# Fitting a helical minibinder to a BlaI/MecI/CopY regulator

The surface we are covering runs from the end of a helix, through a loop, and along a pair of strands and the turn between them. It mixes exposed hydrophobic side chains with polar groups and positive charges. It belongs to our target, a BlaI/MecI/CopY family transcriptional regulator from Enterococcus sp. HY326.

Here is the target: MDRLTKRERQILEVFWRTNQPLSIADVIEQDPDLNKNTVAAVVKKLFVNNLLEIGGIGYNKTALTRQYLPTISEEQFIAQEMSQDSLSKLVTNFIDTTKDMESLNELEKQILERKKLIKKDRN

And here is our starting design, a 90-residue minibinder: DEEEERREKFLELLELFARFARAAIRAARARGASAEDLRELMEEVDDGFDEVLEAVDENPDLDAEELLKVIEKPARRITKVLRRILKKSQ

A model of the two together, with the target as the first chain:
Amino acid sequence: MDRLTKRERQILEVFWRTNQPLSIADVIEQDPDLNKNTVAAVVKKLFVNNLLEIGGIGYNKTALTRQYLPTISEEQFIAQEMSQDSLSKLVTNFIDTTKDMESLNELEKQILERKKLIKKDRN
Amino acid sequence: DEEEERREKFLELLELFARFARAAIRAARARGASAEDLRELMEEVDDGFDEVLEAVDENPDLDAEELLKVIEKPARRITKVLRRILKKSQ
């Protein structure tokens, strides 16, 4: 999929911000400047391009409507758009500047688990 | 009461259709479906929800048995696309 427009990014950010299943009406409640036809068209585009998935069925007043969830986190989306060099620099800066030992220990654990998986794939 | 029980069964069927559709998409993704094939499945799911929810909106007295009949056709179309995708991915 090509880059998202500013409006499409705005709408996807609503889903990331709320972290729960949202209908089109819920999105409009969050950003009242958006009109229904625009939100509906963008949600369909995001859905068919696999950036949203079905999150359930809910009510909009008396009508039943589908609800959506994002398929990837905001962090994952940003990482996909970054070059590997830029991503490496961000990780290095986080390691160099963090004072939280628990965060470093958790990161170390995740790295070790990933290395185990890579070794399994090579063997 | 009986009216609340009928409403709960009706809503449960809609949730089952939603869970079925989500599972179909996740299965295709897990099997490494191409972006094009996944888009085709997502469009079929979107069309299926349009058909089911439009029928519900247009027929406020629809019961669970009738809802199941409305779901059957979109569900079969989704399944057909999914089977084709899974066959390619093996």
């Amino acid at each position: 999929m090509d880059r998202l427009t500013k409006r499409e990014r705005q709408i996807l950010e609503v889903f990331w911000r709320t972290n729960q299943p949202l209908s089109i009406a819920d999105v409009i409640e969050q950003d009242p400047d958006l009109n229904k036809n625009t939100v509906a068209a963008v949600v369909k585009k995001l859905f068919v391009n696999n950036l949203l998935e079905i999150g359930g069925i809910g009510y909009n007043k008396t009508a039943l409507t589908r609800q959506y969830l994002p398929t990837i986190s905001e962090e994952q989306f940003i990482a996909q758009e970054m070059s590997q060099d830029s991503l490496s620099k961000l990780v290095t800066n986080f390691i160099d500047t963090t004072k939280d030992m628990e965060s470093l220990n958790e990161l170390e654990k995740q790295i070790l688990e990933r290395k185990k998986l890579i070794k399994k794939d090579r063997n | 009461d009986e009216e609340e029980e009928r409403r709960e069964k009706f809503l449960e069927l809609l949730e089952l259709f939603a869970r079925f559709a989500r599972a179909a998409i996740r299965a295709a993704r897990a099997r490494g479906a191409s972006a094009e094939d996944l888009r085709e499945l997502m469009e079929e799911v979107d069309d299926g929800f349009d058909e089911v929810l439009e029928a519900v909106d247009e027929n406020p007295d629809l019961d669970a048995e009738e809802l199941l009949k409305v779901i059957e056709k979109p569900a079969r179309r989704i399944t057909k696309v999914l089977r084709r995708i899974l066959k390619k991915s093996q």

The binder meets this surface with its first two helices. Every structure and binding effect here is a computed estimate that experiments would have to confirm. We compare each mutant with the parent sequence, meaning the best design so far, and all substitutions are in the binder.

## 1. Phe49→Tyr

Phe49→Tyr underperforms the parent sequence in silico. The original ring, on the second helix, rests against the target's Ile54, Ile57 and Arg66. Tyrosine adds a hydroxyl, which may be costly to bury beside isoleucines, but the mutant has no reliable pose in which to check that.

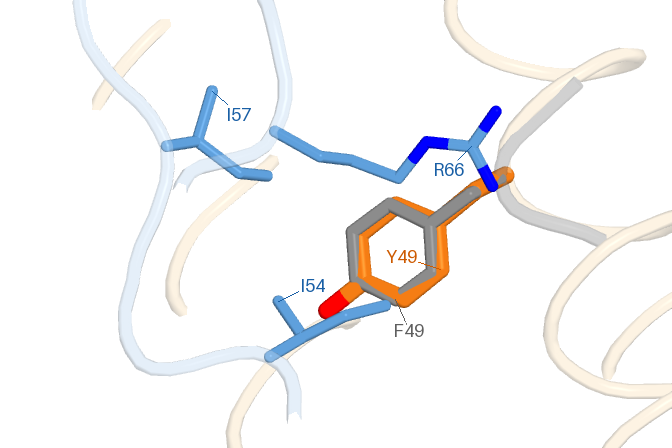
Phe49→Tyr beside target Ile54, Ile57 and Arg66, with the old side chain gray, the new one orange and target residues blue. Only one of the repeated predictions is pictured each time, with dashes for its possible hydrogen bonds; a bond that most other predictions lack is treated as absent in the text.

## 2. Phe49→Val

With Phe49→Val, the mutant also underperforms in silico. Valine is hydrophobic but much shorter, so it plausibly cannot fill the space the ring occupies. Again the model settles on no dependable arrangement.

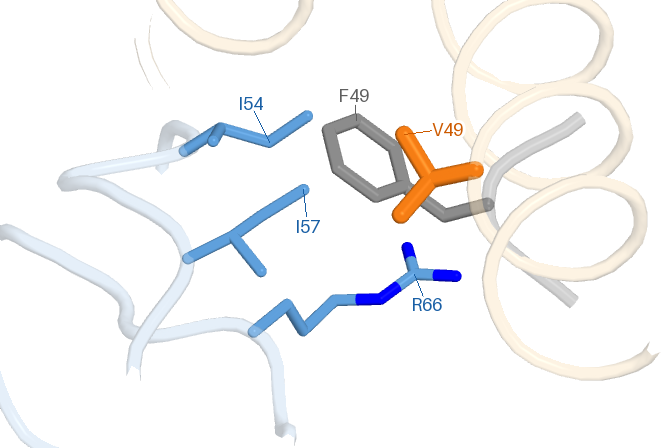
Phe49→Val with target Ile54, Ile57 and Arg66.

## 3. Arg22→Gln and Asp46→Phe

Together, Arg22→Gln and Asp46→Phe underperform by a wide margin in silico. In the parent sequence, Arg22 on the first helix hydrogen-bonds to the backbone of target Ile54, while Asp46 on the second forms salt bridges with target Lys44 and Arg66. Glutamine has less reach, and phenylalanine has no charge to offer. The pose is uncertain, and either substitution could be responsible.

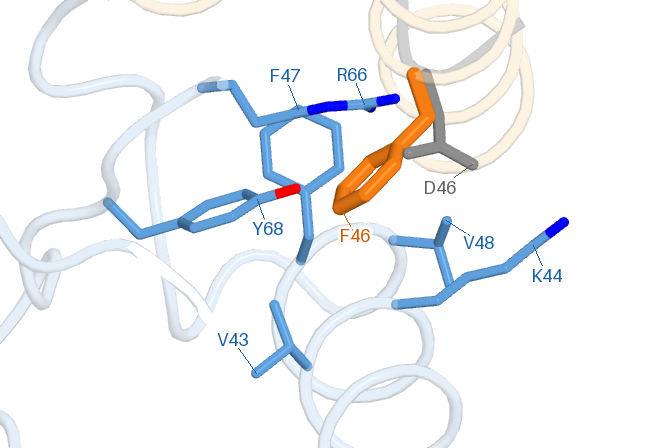
Asp46→Phe, overlaid on the earlier design's pose, near target Lys44, Phe47, Val48 and Arg66.

## 4. Arg22→Tyr

On its own, Arg22→Tyr heavily underperforms in silico. We get no trustworthy pose, but this time the loss traces to one position. A rigid ring is probably a poor stand-in for the long, flexible donor that reaches the backbone of target Ile54.

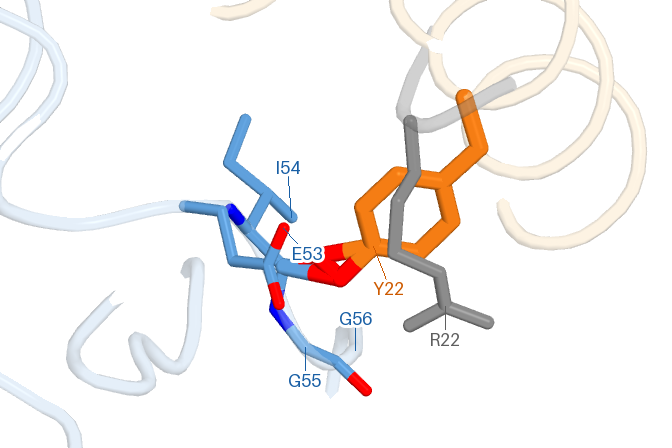
Arg22→Tyr beside target Glu53, Ile54, Gly55 and Gly56.

## 5. Phe49→Met and Leu53→Lys

The mutant carrying Phe49→Met and Leu53→Lys greatly underperforms in silico. It gives up the ring at binder position 49 and puts a positive charge one helical turn away, where leucine lies against target Thr65, close to Arg66. Both changes could hurt, and without a convincing pose we cannot separate them.

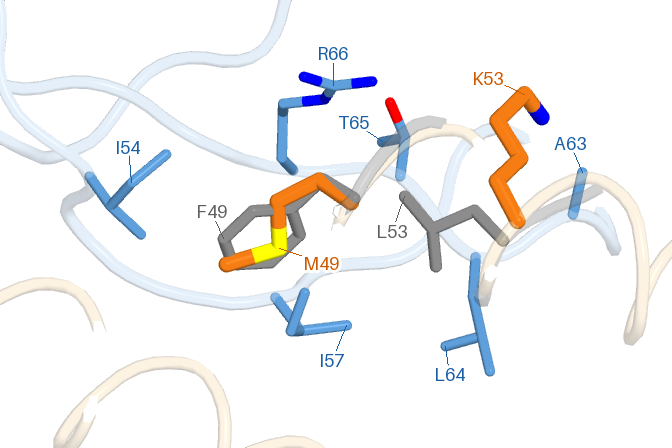
Phe49→Met and Leu53→Lys, overlaid on the earlier design's pose, with target Ile54, Ile57, Leu64, Thr65 and Arg66.

## 6. Ala18→Leu

In silico, Ala18→Leu outperforms the parent sequence by a large margin. Alanine, on the first helix, only grazes target Ile54 and Ile57. Leucine reaches far enough to pack against Ile54 and Gly56, apparently filling an underused space.

The neighbors adjust too. Binder Phe10 and Leu14 meet target Leu64, and Leu14 also meets Ile57. The hydrogen bonds from binder Arg7 and Glu15 disappear, as does binder Ile25's contact with target Phe47, yet the trade is favorable. We carry Leu18 forward.

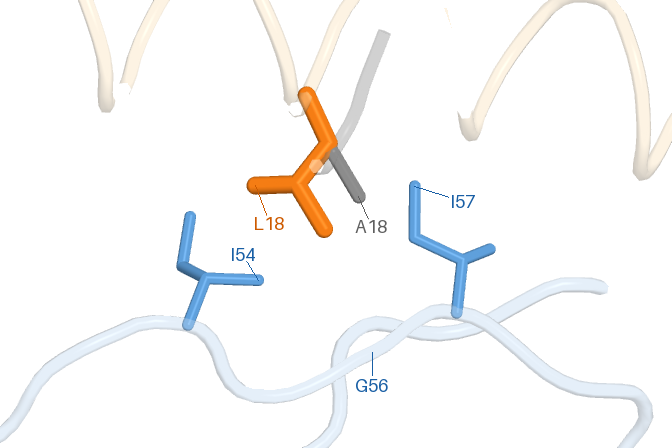
Ala18→Leu with target Ile54, Gly56 and Ile57.

## 7. Phe49→His and Leu53→Ile

Combining Phe49→His with Leu53→Ile gives a mutant that sharply underperforms in silico. Histidine brings a smaller, polar ring to the target's isoleucines. Isoleucine changes the branching of binder Leu53, which now lies against target Leu64 and Arg66. No reliable pose emerges, though the result fits the earlier losses on replacing Phe49.

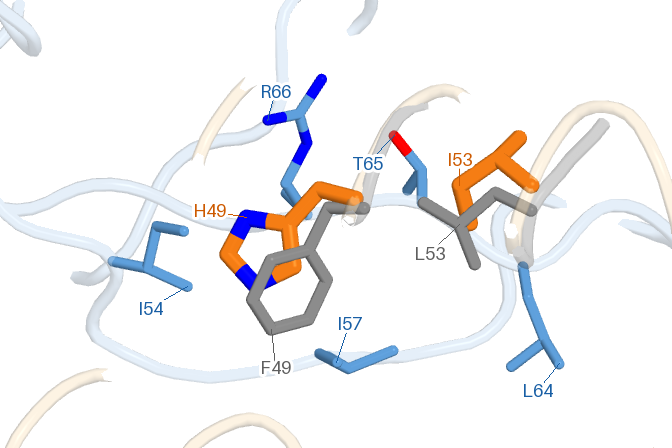
Phe49→His and Leu53→Ile, overlaid on the earlier design's pose, with target Ile54, Ile57, Leu64, Thr65 and Arg66.

## 8. Arg7→His and Glu43→Asp

Next come Arg7→His and Glu43→Asp, which together underperform in silico. Histidine, early in the first helix, keeps the contact with target Tyr59 and even adds a hydrogen bond to it. On the second helix, the shorter aspartate largely withdraws from target Val48. Binder Phe10 and Leu14 also lose target Leu64, and binder Leu11 loses Tyr59. A new hydrogen bond, it seems, need not make up for lost packing.

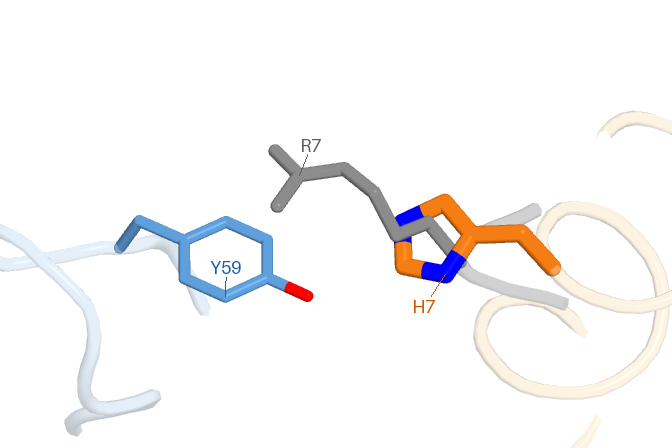
Arg7→His beside target Tyr59, with the old binder overlaid on the new pose.

## 9. Met42→Arg and Leu53→Phe

Met42→Arg paired with Leu53→Phe outperforms the parent sequence in silico. Both sit on the second helix. Arginine keeps methionine's packing on target Phe47 and Val48, hydrogen-bonds to target Asn50 and the backbones of Phe47 and Leu52, and forms a salt bridge with target Glu53.

The new phenylalanine spreads across target Leu64, Thr65 and Arg66. Binder Val56 gains contact with Leu64 as Phe10 and Leu11 lose it, and binder Arg29 drops its hydrogen bond to target Asn50. Either substitution could supply the gain, and we keep both.

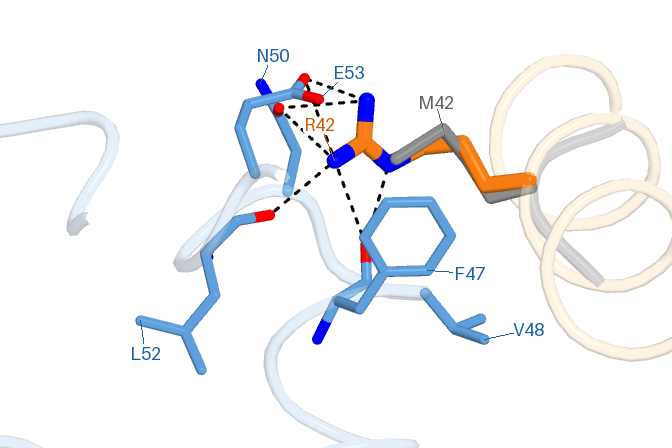
Met42→Arg with target Phe47, Val48, Asn50, Leu52 and Glu53.

## 10. Leu11→Tyr

The Leu11→Tyr mutant underperforms in silico. Leucine, on the first helix, lies along target Ile57, Gly58 and Tyr59, whereas tyrosine touches only Tyr59. Binder Arg7 also loses its hold on target Tyr59 and the Lys61 backbone, and binder Leu14 leaves Ile57. The larger ring appears to disturb the fit of its neighbors.

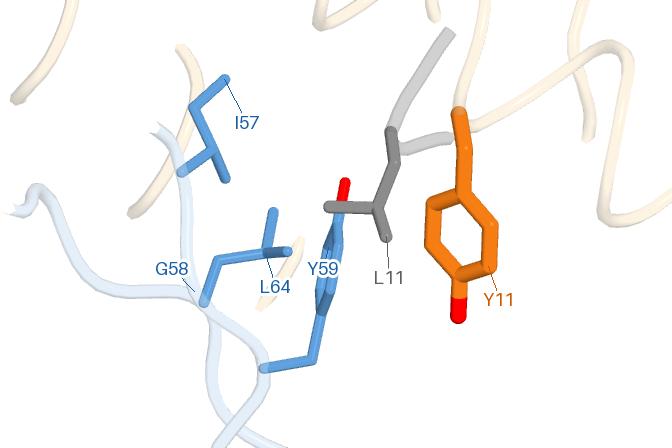
Leu11→Tyr with target Ile57, Gly58, Tyr59 and Leu64.

## 11. Leu14→Trp

One turn along, Leu14→Trp underperforms severely in silico. Tryptophan touches the same target residues as leucine, Ile57 and Leu64, so its own contacts explain little. Nearby, binder Leu11 loses target Gly58 and Tyr59, and binder Arg7 loses its backbone hydrogen bond. The extra bulk may be pushing this end of the helix away.

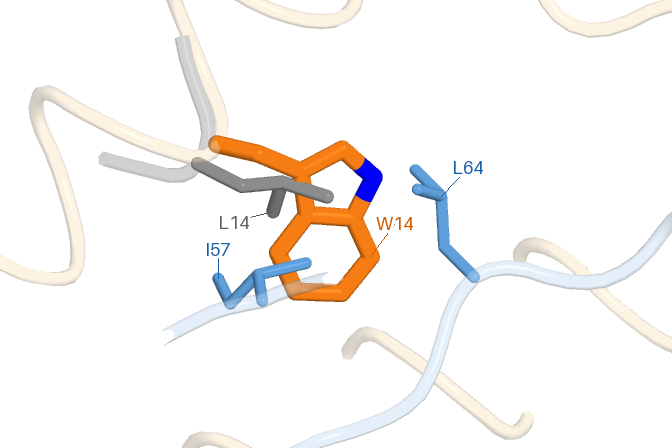
Leu14→Trp with target Ile57 and Leu64.

## 12. Phe49→Val

Made in the current parent sequence, Phe49→Val underperforms in silico, this time by a large margin. Now we have a pose to read: valine retains target Arg66 but reaches neither Ile54 nor Ile57. Binder Leu11 also shifts from target Ile57 and Gly58 toward Leu64. This supports the idea that the ring is needed to span the hydrophobic patch.

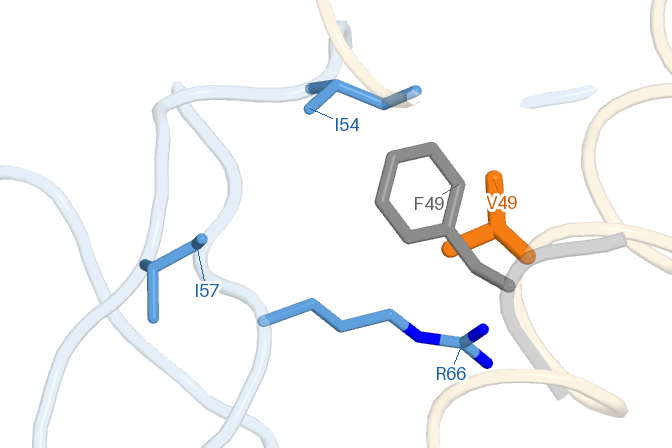
Phe49→Val beside target Ile54, Ile57 and Arg66.

## 13. Arg7→Leu and Arg42→Leu

With Arg7→Leu and Arg42→Leu together, the mutant greatly underperforms in silico. Binder Leu7 packs on target Tyr59 and Leu64, but its side chain cannot hydrogen-bond to the Lys61 backbone. Binder Leu42 keeps the packing on target Phe47, Val48 and Asn50 while giving up arginine's polar bonds. Binder Leu11 also slips off target Gly58 and Tyr59. This mutant alone cannot tell us which arginine matters more.

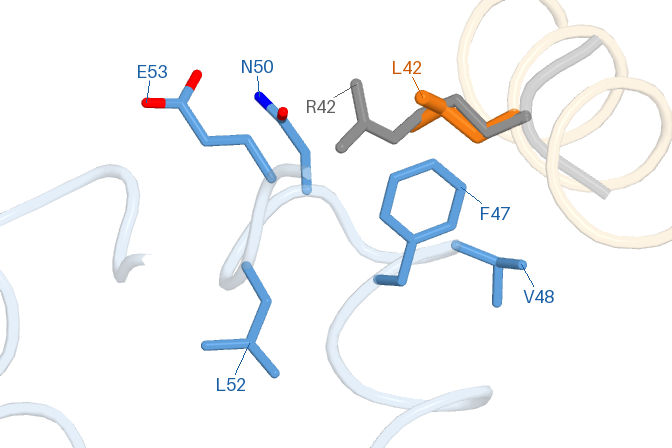
Arg42→Leu with target Phe47, Val48, Asn50, Leu52 and Glu53.

## 14. Glu15→Gln

Glu15→Gln performs about level with the parent sequence in silico. Both side chains merely brush target Ile57 from the first helix, so the charge here seems to matter little. We stay with glutamate.

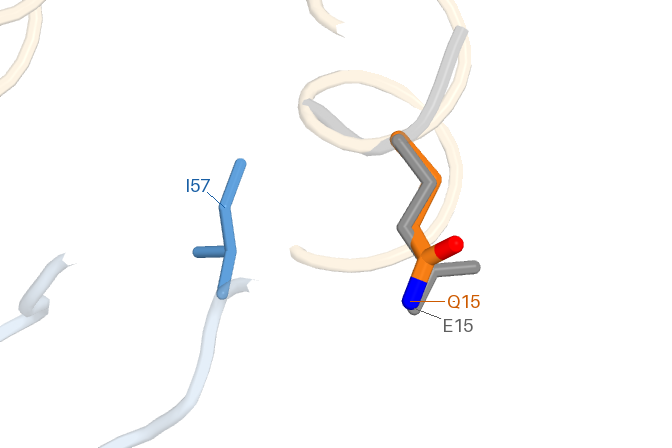
Glu15→Gln beside target Ile57.

## 15. Arg7→Gly and Leu18→Ile

In silico, Arg7→Gly with Leu18→Ile underperforms by a long way. Glycine makes no lasting contact with the target and tends to loosen helices. Isoleucine still packs on target Ile54 and adds Ile57, but binder Leu11 abandons the stretch from Ile57 to Tyr59 for Leu64. Losing Arg7 is a plausible cause, although the altered branching at position 18 could contribute.

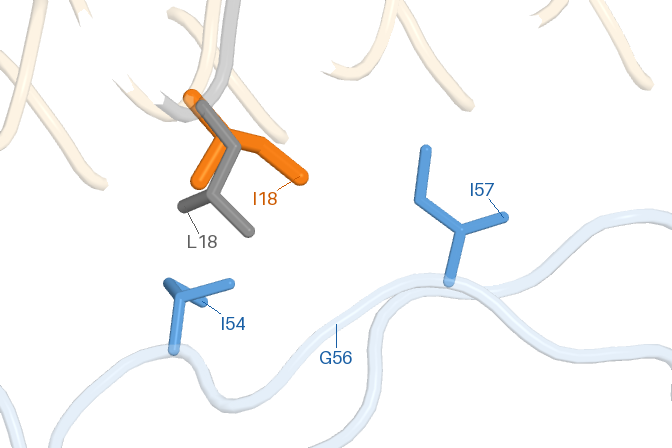
Leu18→Ile with target Ile54, Gly56 and Ile57.

## 16. Arg29→Lys and Arg42→Leu

The pair Arg29→Lys and Arg42→Leu outperforms the parent sequence in silico. Late in the first helix, lysine hydrogen-bonds to target Asn50, which Arg29 was scarcely reaching, and binder Leu38 now packs against Asn50 too. Leu42 again trades away polar bonds while staying on target Phe47, Val48 and Asn50. The gain comes despite a lost salt bridge between binder Asp47 and target Lys44.

We keep both substitutions without crediting either alone. Arginine is evidently dispensable at position 42, which shifts suspicion in mutant 13 toward Arg7→Leu.

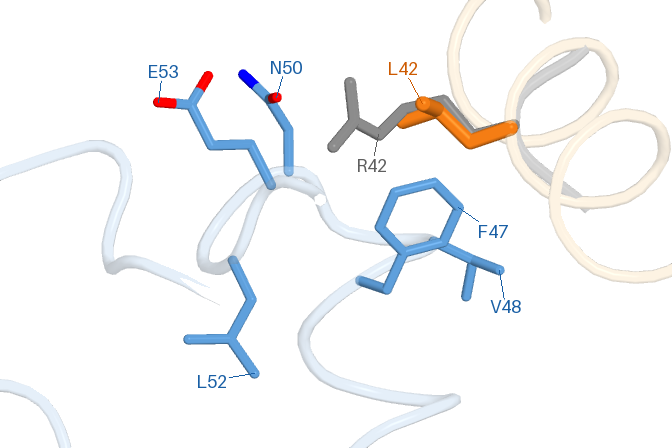
Arg42→Leu beside target Phe47, Val48, Asn50, Leu52 and Glu53.

## 17. Glu43→Ser

Glu43→Ser roughly matches the parent sequence in silico. Serine loses most of glutamate's contact with target Val48, while binder Asp47 regains its salt bridge to target Lys44. These changes may offset each other, or both may be minor. We keep glutamate.

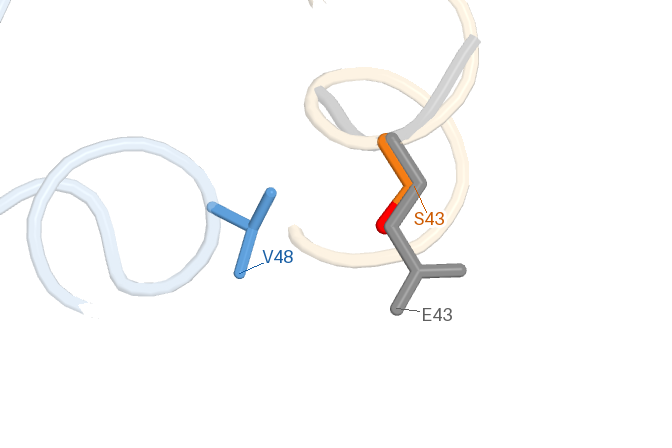
Glu43→Ser beside target Val48.

## What this target wants

The best design is mutant 16, which carries Ala18→Leu, Arg29→Lys, Met42→Leu and Leu53→Phe relative to the start. It far outperforms the starting design in silico, and its interface is predicted with confidence.

Here is its sequence: DEEEERREKFLELLELFLRFARAAIRAAKARGASAEDLRELLEEVDDGFDEVFEAVDENPDLDAEELLKVIEKPARRITKVLRRILKKSQ

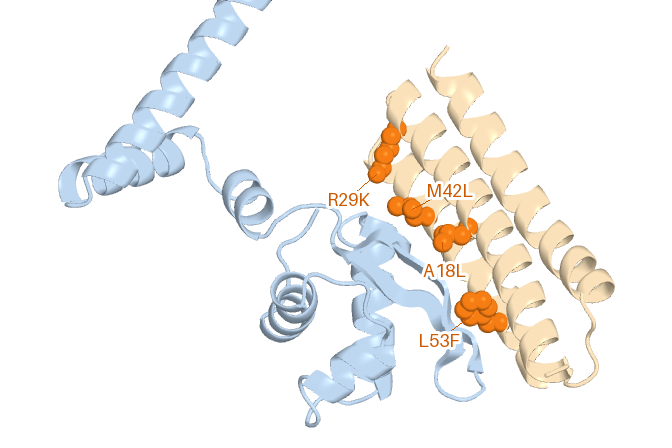
The final complex, with the target pale blue, the binder pale orange and the side chains that differ from the start as orange spheres.

The predictions favor well-fitted hydrophobic side chains over the target's Ile54, Ile57 and Leu64. On the binder, that means phenylalanine at 49 and leucines at 11, 14 and 18, with Leu18 the clearest single gain. Phe53 extends this cover, and Leu42 and Val45 lie against target Phe47, although the substitutions at 42 and 53 are only ever tested alongside others.

Around that packing, the models favor polar partners with enough reach. Binder Arg22 and Arg7 bond to the target's backbone at Ile54 and Lys61, and binder Lys29 meets target Asn50. Binder Asp46 pairs with target Lys44 and Arg66, and binder Asp50 with Arg66. The evidence is direct for Arg22 and more circumstantial for the rest. Binder positions 15 and 43 look more forgiving, accepting glutamine and serine respectively.

The predictions argue against shrinking the binder's Phe49 or making it polar, against bulky rings at 11, 14 or 22, and probably against giving up Arg7. They reward filling an empty space, provided the neighboring side chains still fit.